# Questions on a two-helix binder for a DUF3617 domain protein

The target is a DUF3617 domain-containing protein from Burkholderiales: MKLKTTLAALLCIGTAHAQTQPGPRIEAGLWEINMSLKSQSGKAEMAMREAQAYIARLPPDQRKQVEQMMAQQGVKLGDKTSSVQACISKEDAERGQIPQQAGDCTQQVLDKSASSMKVKFSCATNPPAAGEALVEFQSPTAYTSRGIVDTVVMGQNERVTVDQTGRWLSADCGSVRPLGK

The binder is a 72-residue minibinder, and the first template is: NSFASFQQGFAKIFDFLFKPIREEKKKDDDDDDDEDEEEAEKLLKKLEAAFHIISIQMFFAQNILYIIQNSQ

Here is the predicted structure of the unmutated complex.
């Protein structure tokens, strides 16, 4: 009653190094991320519109200062879509591990291939947020994603869809800095 | 770490923008209509919701890029 394990040992040698799929590769530098958001009730979209209206009604000096502070964080608000610019250093692009903790949030890669990634996340913010995103990479300079997020908006449970398209702009980030200057 | 730094910087923007609304609300006690206080509170809640949504969008933008883990 002796199983022939010698063939199993040969199979183990062949699989150990060829089975690890590296994640997608992206270019370091300046990226532009365009974002759109939908909610079933429309309340998230309304809140965004009313925030923009409030900023537009500020005295001109205060409005310009707020817009500059937001631009320094890489955020530009639009009526239907928002855009963010982000700078990815070569060091960050070469970093090996996804952090499990990012601010008040945790995250976990559920699935990864050369061209795609599925991520679960949970944020202990107030209100809290949790969900999943599917990311697809068209090239080292372009990706799309769709996230489905459960959160609370104005006291109501909301499911929000966040769609993003990312595109690389240049190797030089210019004056755009990562958060945490 | 990137998103943690964003959260701190974005909280400063929120405080800068909305602190005057809170301070004016405190100064308008008992002498003004309750209607003005209620309207200010409704505005604050909507602005807080908008900033919460922006933070979610930024979390996705920053963490998607940092989730990509390859070195050359």
């Amino acid at each position: 009653m002796k199983l022939k394990t010698t063939l199993a040992a040969l199979l183990c040698i062949g699989t150990a190094h060829a089975q690890t799929q590296p994640g997608p590769r992206i270019e370091a530098g300046l990226w532009e991320i365009n974002m759109s958001l939908k909610s079933q009730s429309g309340k998230a979209e309304m809140a965004m519109r009313e925030a923009q209206a409030y900023i537009a009604r500020l005295p001109p000096d205060q409005r310009k200062q707020v817009e500059q502070m937001m631009a320094q964080q890489g955020v530009k608000l639009g009526d239907k879509t928002s855009s963010v610019q982000a700078c990815i250093s070569k060091e960050d692009a070469e970093r090996g591990q996804i952090p499990q903790q990012a601010g008040d949030c945790t995250q976990q890669v559920l699935d990864k291939s050369a061209s795609s990634m599925k991520v679960k996340f949970s944020c202990a913010t107030n209100p809290p947020a949790a969900g999943e995103a599917l990311v697809e990479f068209q090239s080292p300079t372009a990706y799309t994603s769709r996230g489905i997020v459960d959160t609370v908006v104005m006291g109501q449970n909301e499911r929000v869809t966040v769609d993003q398209t990312g595109r690389w702009l240049s190797a030089d980030c210019g004056s755009v800095r990562p958060l945490g200057k | 770490n990137s998103f943690a730094s964003f959260q701190q910087g974005f909280a400063k923007i929120f405080d800068f923008l909305f602190k005057p609304i809170r301070e004016e609300k405190k100064k308008d006690d008992d002498d003004d209509d309750d209607e003005d206080e209620e309207e200010a509170e409704k505005l604050l809640k909507k602005l807080e919701a908008a900033f919460h949504i922006i933070s979610i969008q930024m979390f996705f933008a920053q963490n998607i890029l940092y989730i990509i883990q390859n070195s050359q």

The target offers two kinds of surface. One is helical: a stretch around Ala44 to Ile55 and another from Gln62 to Gln73. The other is a broad sheet lined with residues such as Leu37, Phe121, Val149 and Val162, bordered by loops that include the tail, Leu179 to Lys181. The binder's helix 1 lies mostly over the target's helices. Its helix 2 runs from those helices across the sheet, with Ile53, Ile56, Phe59 and Phe60 facing the target. Every structure and every binding outcome below comes from a computer model, and none has been tested at the bench.

Each mutant is compared with the current template, which is replaced only when a mutant is predicted to bind better.

## The ends of the two helices

True or false: p.Leu47Tyr together with p.Asn70Ile would boost the binder's predicted affinity for the target? In the template, Leu47 on helix 2 packs against target Ala51 and Tyr54, while Asn70, near the end of that helix, has only a glancing contact with target Arg95.

False; predicted affinity goes down, and the template stands. Tyr47 keeps both neighbors and adds target Glu50, and Ile70 now rests on Gly96, Gln97 and Ile98. Elsewhere, though, Leu43 loses target Tyr54, and Phe60 loses Ala133 and Gly147. Those losses may outweigh the local gains, but the pair can't be separated.

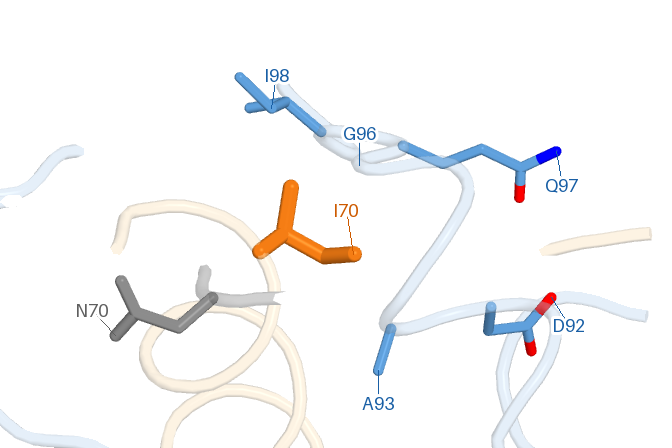
Close-up of p.Asn70Ile, the old binder laid onto the new pose, with the old side chain gray, the new one orange, and target residues Asp92, Ala93, Gly96, Gln97 and Ile98 blue. These views use one predicted model apiece and draw its polar contacts as dashes; the description keeps to bonds found in a majority of the models.

Does the p.Ser5Arg variant enhance predicted binding to the target? Ser5 sits near the start of helix 1 and only grazes target Gly180.

Yes, it is predicted to enhance binding, and Arg5 joins the template. The arginine side chain hydrogen-bonds to the backbone of target Lys181 and packs against that residue, despite lying close to the like charge of target Arg177. Gln7 also gains a hydrogen bond to target Asp104. A likely reason is length: arginine can reach a polar partner that serine is too short to meet.

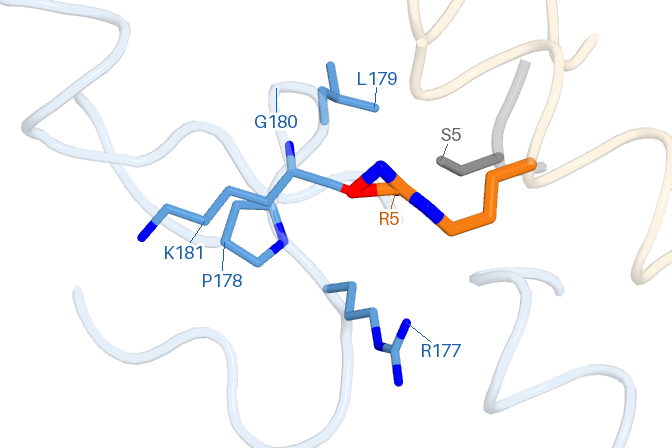
Close-up of p.Ser5Arg with target residues Arg177, Pro178, Leu179, Gly180 and Lys181.

Which direction does the predicted affinity move with p.Ser2Leu? In the template, the Ser2 side chain hydrogen-bonds to the backbone of target Leu179 and also packs against that residue.

Downward, by the model's estimate, so Ser2 stays. Leu2 still packs against target Leu179, but the hydrogen bond is gone. Gln7 loses its bond to target Asp104 as well, and Leu17 and Ile21 lose contacts with target Ile55 and Tyr54. The likely local cost is polarity, since a leucine side chain cannot hydrogen-bond.

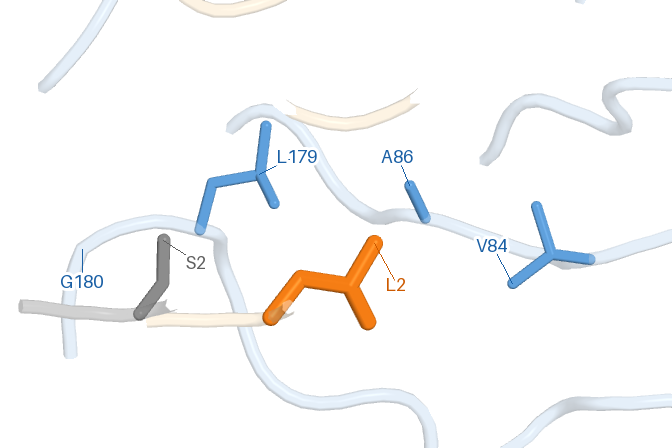
Close-up of p.Ser2Leu with target residues Val84, Ala86, Leu179 and Gly180.

## Helix 2 across the sheet

Could p.Phe59Tyr plus p.Ala61Arg give the binder a tighter predicted hold on the target? Phe59 packs against target Cys105, Phe121 and Cys123; Ala61 is a small residue against target Ile33.

No, a looser hold is predicted, and the template is unchanged. Tyr59 gains a hydrogen bond to target Gln107 but gives up Phe121. Arg61 leaves Ile33 and lies against target Met35 and Val84. Farther off, Arg5 loses its hydrogen bond to the backbone of Lys181. Placing a charge among hydrophobic side chains probably costs something, though the two substitutions are not tested apart.

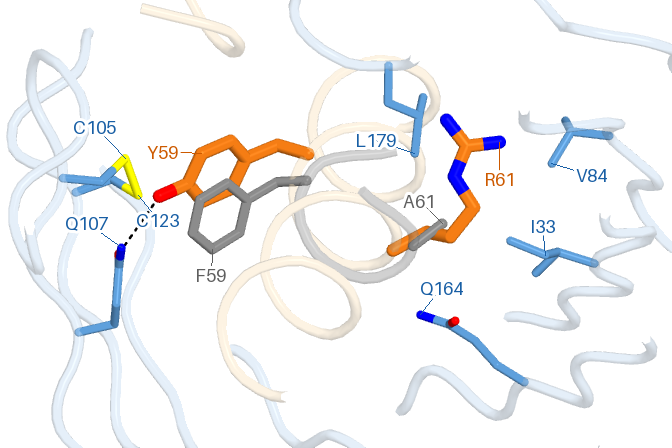
Close-up of p.Phe59Tyr and p.Ala61Arg with target residues Ile33, Val84, Cys105, Gln107, Cys123, Gln164 and Leu179.

I'm tempted to drop the mutant carrying p.Lys45Glu and p.Ile54Leu from the panel. Would that mean missing a better binder? Lys45 scarcely meets target Met154, and Ile54 packs against target Met48.

Yes, keep it; it is predicted to bind better, and both substitutions enter the template. Glu45 now packs against Met154, and Leu54 touches Leu77 as well as Met48. Phe10 picks up target Gln73 and Val75, while Arg5 loses its hydrogen bond to Lys181. Leu54's added hydrophobic contact may help, but the credit belongs to the pair until each is tried alone.

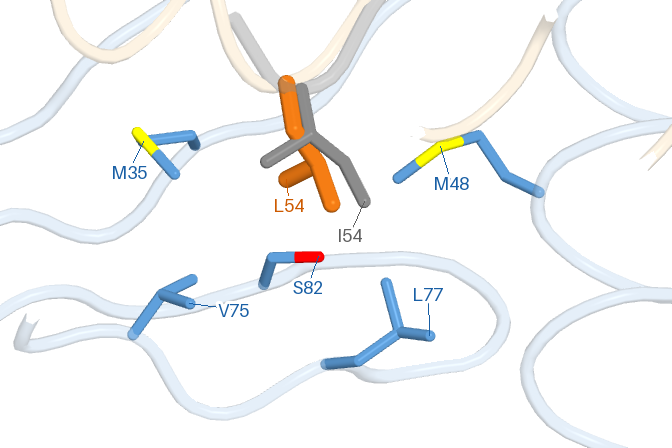
Close-up of p.Ile54Leu with target residues Met35, Met48, Val75, Leu77 and Ser82.

Explain what p.Phe60Ile with p.Gln69Val does to the predicted binding of the binder. Phe60 is set deep in the sheet contact, against target Phe121, Ala133, Gly147, Val149 and Val162. Gln69 lies against target Ile88, Asp92 and Ala93.

It leaves predicted binding about unchanged, so Phe60 and Gln69 remain. The smaller Ile60 keeps Phe121 and Val162, adds Gln164 and loses the other three. Val69 keeps Ile88 and gains Gly96, Gln97 and Ile98. One reading is that the hydrophobic gain at 69 offsets the lost bulk at 60.

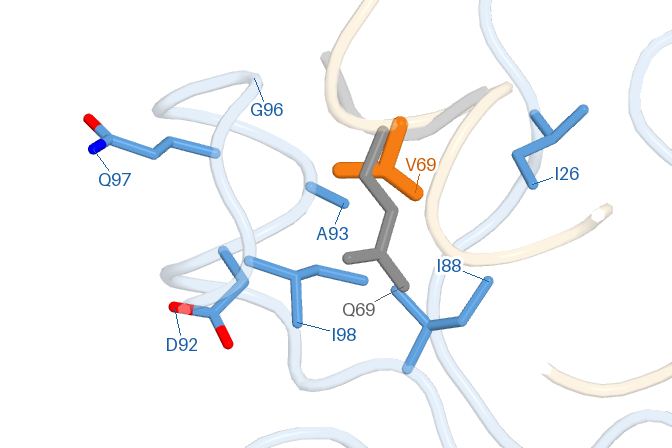
Close-up of p.Gln69Val with target residues Ile26, Ile88, Asp92, Ala93, Gly96, Gln97 and Ile98.

## Where helix 2 meets the target's helices

True or false: p.Ala50Leu would boost the binder's predicted affinity for the target? Ala50 is a small side chain facing target Met48.

False; predicted affinity goes down, and by a large margin. The template keeps Ala50. Leu50 holds Met48 and adds target Ala51, yet Phe10 loses Gln73 and Val75, and Phe3 loses Cys105. The likely problem is size: a bulkier side chain here may disturb how the rest of the binder sits.

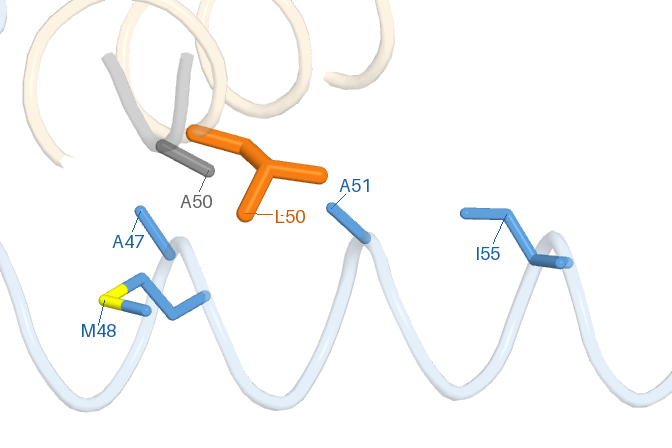
Close-up of p.Ala50Leu with target residues Ala47, Met48, Ala51 and Ile55.

Does the mutant with p.Leu17Met and p.Ala49Tyr enhance predicted binding to the target? Leu17, on helix 1, packs against target Leu58 and Val66. Ala49 has only light contact with target Ala47, Val153 and Met154.

No, it is predicted to reduce binding strongly, and the template holds. This is surprising from the contacts alone. Met17 touches Tyr54, Ile55 and Val66, and its backbone hydrogen-bonds to target Tyr54. Tyr49 packs against Lys43, Ala44, Ala47, Val153 and Met154 and hydrogen-bonds to Glu158. Lys46 does lose Ala47 and Met154, so crowding by the large tyrosine is possible, but the contacts don't settle it.

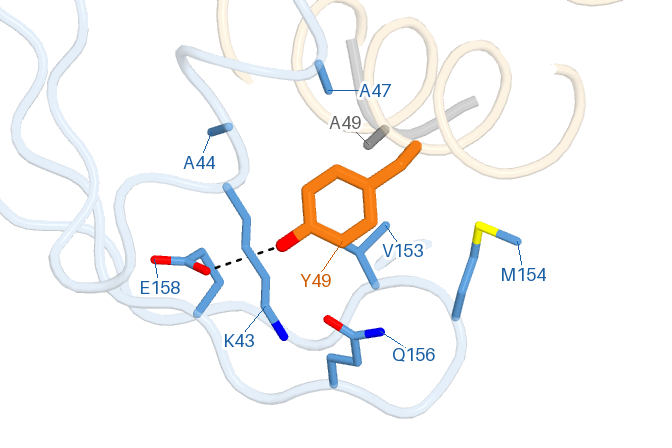
Close-up of p.Ala49Tyr with target residues Lys43, Ala44, Ala47, Val153, Met154, Gln156 and Glu158.

Which direction does the predicted affinity move with p.Leu54Tyr and p.Ile56Arg? The template's Leu54 packs against target Met48 and Leu77, and Ile56 against target Ala129, Val149 and Thr151.

Downward, according to the model, and neither substitution is kept. The binder's Tyr54 retains both neighbors, adds Met70 and hydrogen-bonds to target Gln52. Arg56 hydrogen-bonds to Thr125 and to the backbone of Pro127, but its packing against Ala129, Val149 and Thr151 is gone. Trading a hydrophobic side chain for a charged one is a plausible cost at 56, although the pair leaves the blame shared.

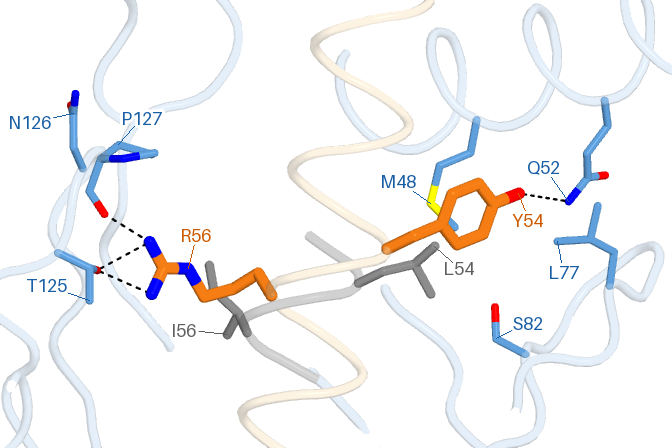
Close-up of p.Leu54Tyr and p.Ile56Arg with target residues Met48, Gln52, Leu77, Ser82, Thr125, Asn126 and Pro127.

## Helix 1 and the target's tail

Could p.Phe6Val give the binder a tighter predicted hold on the target? Phe6 packs against Leu179 and Gly180 in the target's tail.

No, a looser hold is predicted, so Phe6 stays. Val6 no longer reaches the tail and only brushes target Gln73. Asn1 also loses its hydrogen bond to the backbone of Ala102, and Leu54 loses Met48. Valine's smaller size fits the lost tail contact, but this mutant cannot show how much of the decline comes from that loss.

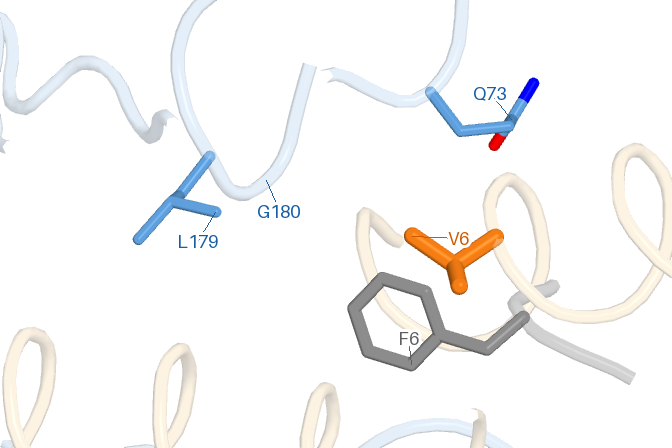
Close-up of p.Phe6Val with target residues Gln73, Leu179 and Gly180.

I'm tempted to drop p.Gln62His from the panel. Would that mean missing a better binder? Gln62, on helix 2, packs against target Leu179, and its side chain hydrogen-bonds to that residue's backbone.

No, it is predicted to bind about the same, and the template keeps Gln62. His62 has only light contact with Val84 and Leu179, and the hydrogen bond disappears. Phe3 gains Ala129, Phe10 gains Met70 and Ala50 gains Ala47, which may make up for the loss.

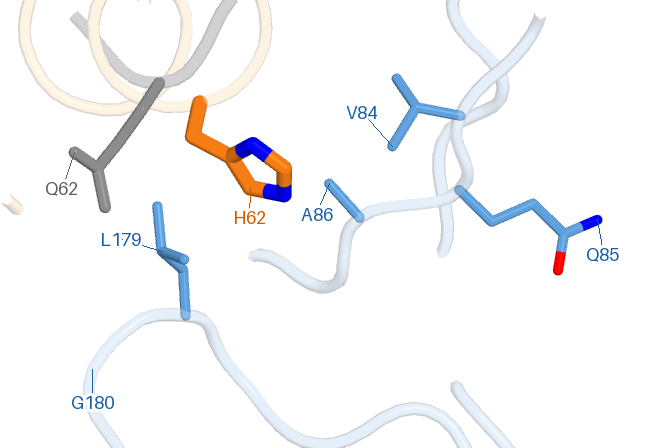
Close-up of p.Gln62His with target residues Val84, Gln85, Ala86, Leu179 and Gly180.

Explain what p.Pro20Ile does to the predicted binding of the binder. Pro20 lies toward the far end of helix 1 and just grazes target Gln62.

It enhances predicted binding, and Ile20 becomes part of the template. The new side chain packs against target Leu58 and Gln62, and nearby Leu17 gains Ile55. The hydrogen bond from Asn1 to the backbone of Ala102 is lost. The hydrophobic match between Ile20 and Leu58 is a likely source of the gain.

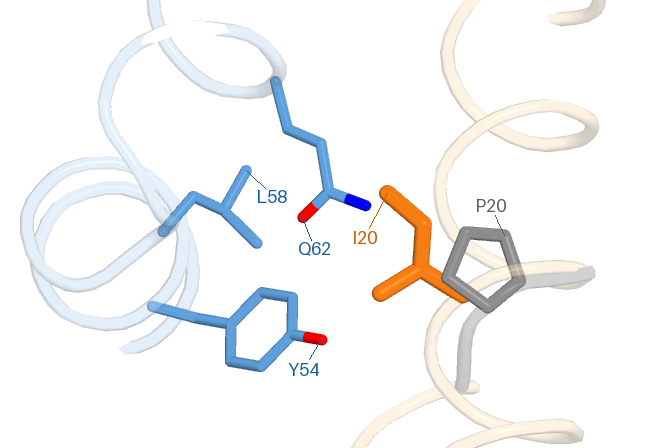
Close-up of p.Pro20Ile with target residues Tyr54, Leu58 and Gln62.

## The sheet's edge and center

True or false: p.Ser2Asn combined with p.Ile68Val would boost the binder's predicted affinity for the target? Ser2 has no steady target contact in this template, whereas Ile68, near the end of helix 2, packs against target Ile26 and Phe137.

False; predicted affinity stays about level, and the template is kept. Asn2 finds no steady partner either. Val68 loses both of its neighbors and only brushes Met117. The contacts don't explain why that loss carries no clear penalty.

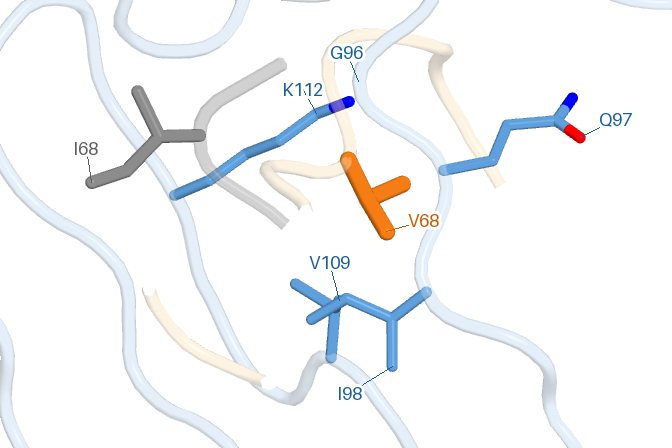
Close-up of p.Ile68Val, the old binder laid onto the new pose, with target residues Gly96, Gln97, Ile98, Val109 and Lys112.

Does the p.Phe6Ser and p.Phe60Met mutant enhance predicted binding to the target? Phe6 packs against target Leu179 and Gly180, and Phe60 against Phe121, Ala133, Gly147, Val149 and Val162.

No, predicted binding is about unaltered, and both phenylalanines stay. Ser6 leaves the tail and barely meets Gln73, much as Val6 does, yet this time the prediction holds level. Losing the tail contact therefore doesn't fully account for the earlier decline. Met60 keeps Phe121, Val149 and Val162, and being hydrophobic, it may preserve enough of the packing there.

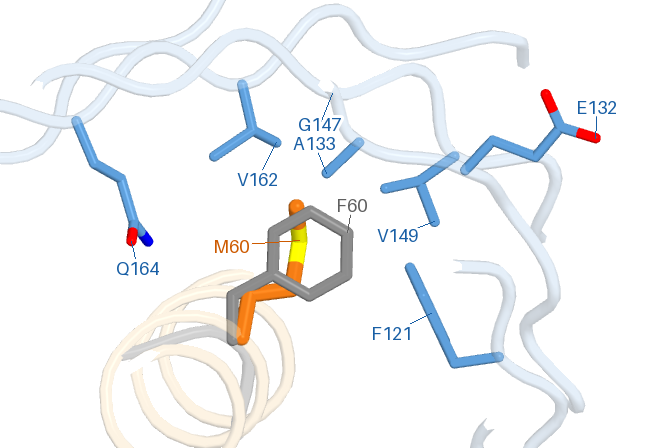
Close-up of p.Phe60Met with target residues Phe121, Glu132, Ala133, Gly147, Val149, Val162 and Gln164.

Which direction does the predicted affinity move with p.Ile68Val alone? Ile68 again starts against target Ile26 and Phe137.

Nowhere much; the model has it staying put, and Ile68 remains. Val68 keeps both neighbors this time and adds Pro24 and Met117, while Tyr66 loses Ile98. Isoleucine and valine are both hydrophobic and close in size, which probably explains the small effect.

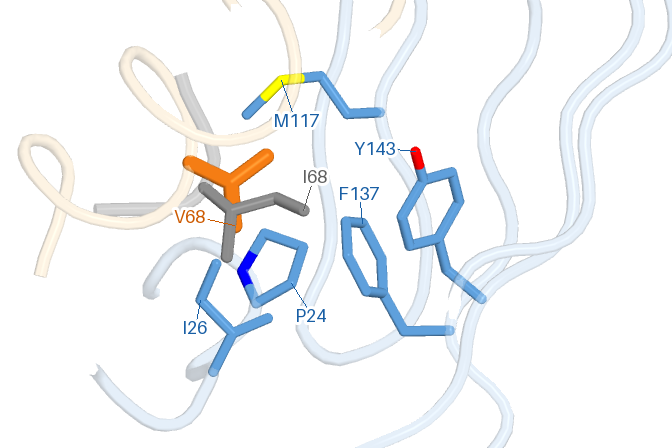
Close-up of p.Ile68Val with target residues Pro24, Ile26, Met117, Phe137 and Tyr143.

Could p.Ile53Met with p.Tyr66Phe give the binder a tighter predicted hold on the target? Ile53 packs against target Leu37, Ala44 and Met48, and Tyr66 against target Ile98.

No, the predicted hold stays similar, and the template is retained. Met53 keeps all three neighbors and adds Val153 and Val160. Phe66 loses Ile98 and makes only slight contact with Ile88 and Asp92. The gain at one position may cancel the loss at the other.

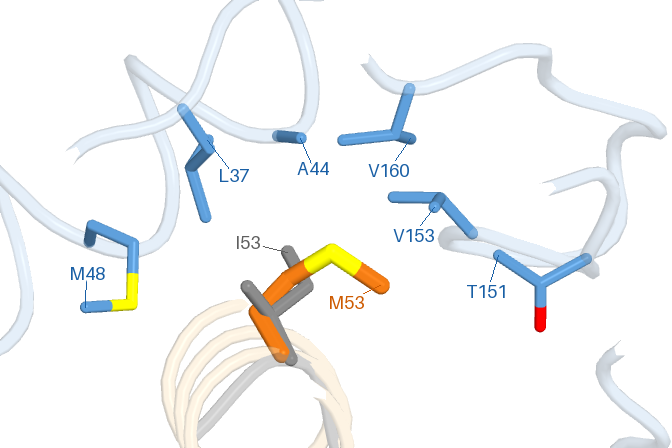
Close-up of p.Ile53Met with target residues Leu37, Ala44, Met48, Thr151, Val153 and Val160.

## The whole interface

The best design overall is the template carrying p.Ser5Arg, p.Pro20Ile, p.Lys45Glu and p.Ile54Leu. It is predicted to bind far better than the starting design, and its modelled interface is confident: NSFARFQQGFAKIFDFLFKIIREEKKKDDDDDDDEDEEEAEKLLEKLEAAFHILSIQMFFAQNILYIIQNSQ

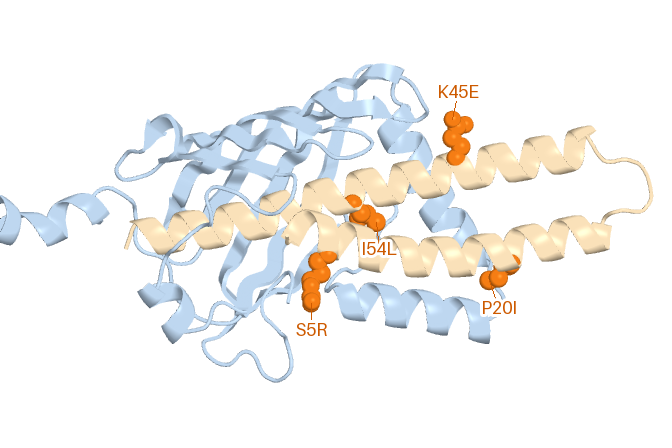
The whole final complex, target pale blue and binder pale orange, with the side chains that differ from the start as orange spheres.

## What this target wants from a binder

The predictions favor a hydrophobic helix 2 across the sheet. Ile53, Ile56, Phe59, Phe60, Ile64 and Ile68 carry much of that contact. Exact shape seems negotiable at some of them: valine at 68 holds level by itself, and isoleucine or methionine at 60 holds level in paired mutants. Charge looks less welcome, since arginine at 56 or 61 appears only in mutants predicted to be worse, though always with a partner substitution.

Where helix 2 crosses the target's helices, small side chains are favored. Leucine at 50 is strongly unfavorable on its own. Tyrosine at 49 belongs to a strongly unfavorable pair, so avoiding bulk there is sensible but less certain. Leucine at 54, against Met48 and Leu77, arrives with Glu45 in a better pair.

On helix 1, Phe10, Ile13 and Phe16 cover the target's Gln62 to Gln73 helix, and the predictions favor a hydrophobic residue at 20 to meet Leu58. Near the tail, they favor a long side chain at 5 that can hydrogen-bond to the backbone of Lys181. Leucine at 2 is best avoided. Position 6 stays open: valine alone is predicted to be worse, while serine paired with Met60 holds level. Gln62 reaches the tail too, but histidine does about as well.

The broader lesson is that added contacts are not enough. Several mutants touch more of the target locally and are still predicted to bind worse, so a new side chain has to suit its surroundings without disturbing the rest of the interface.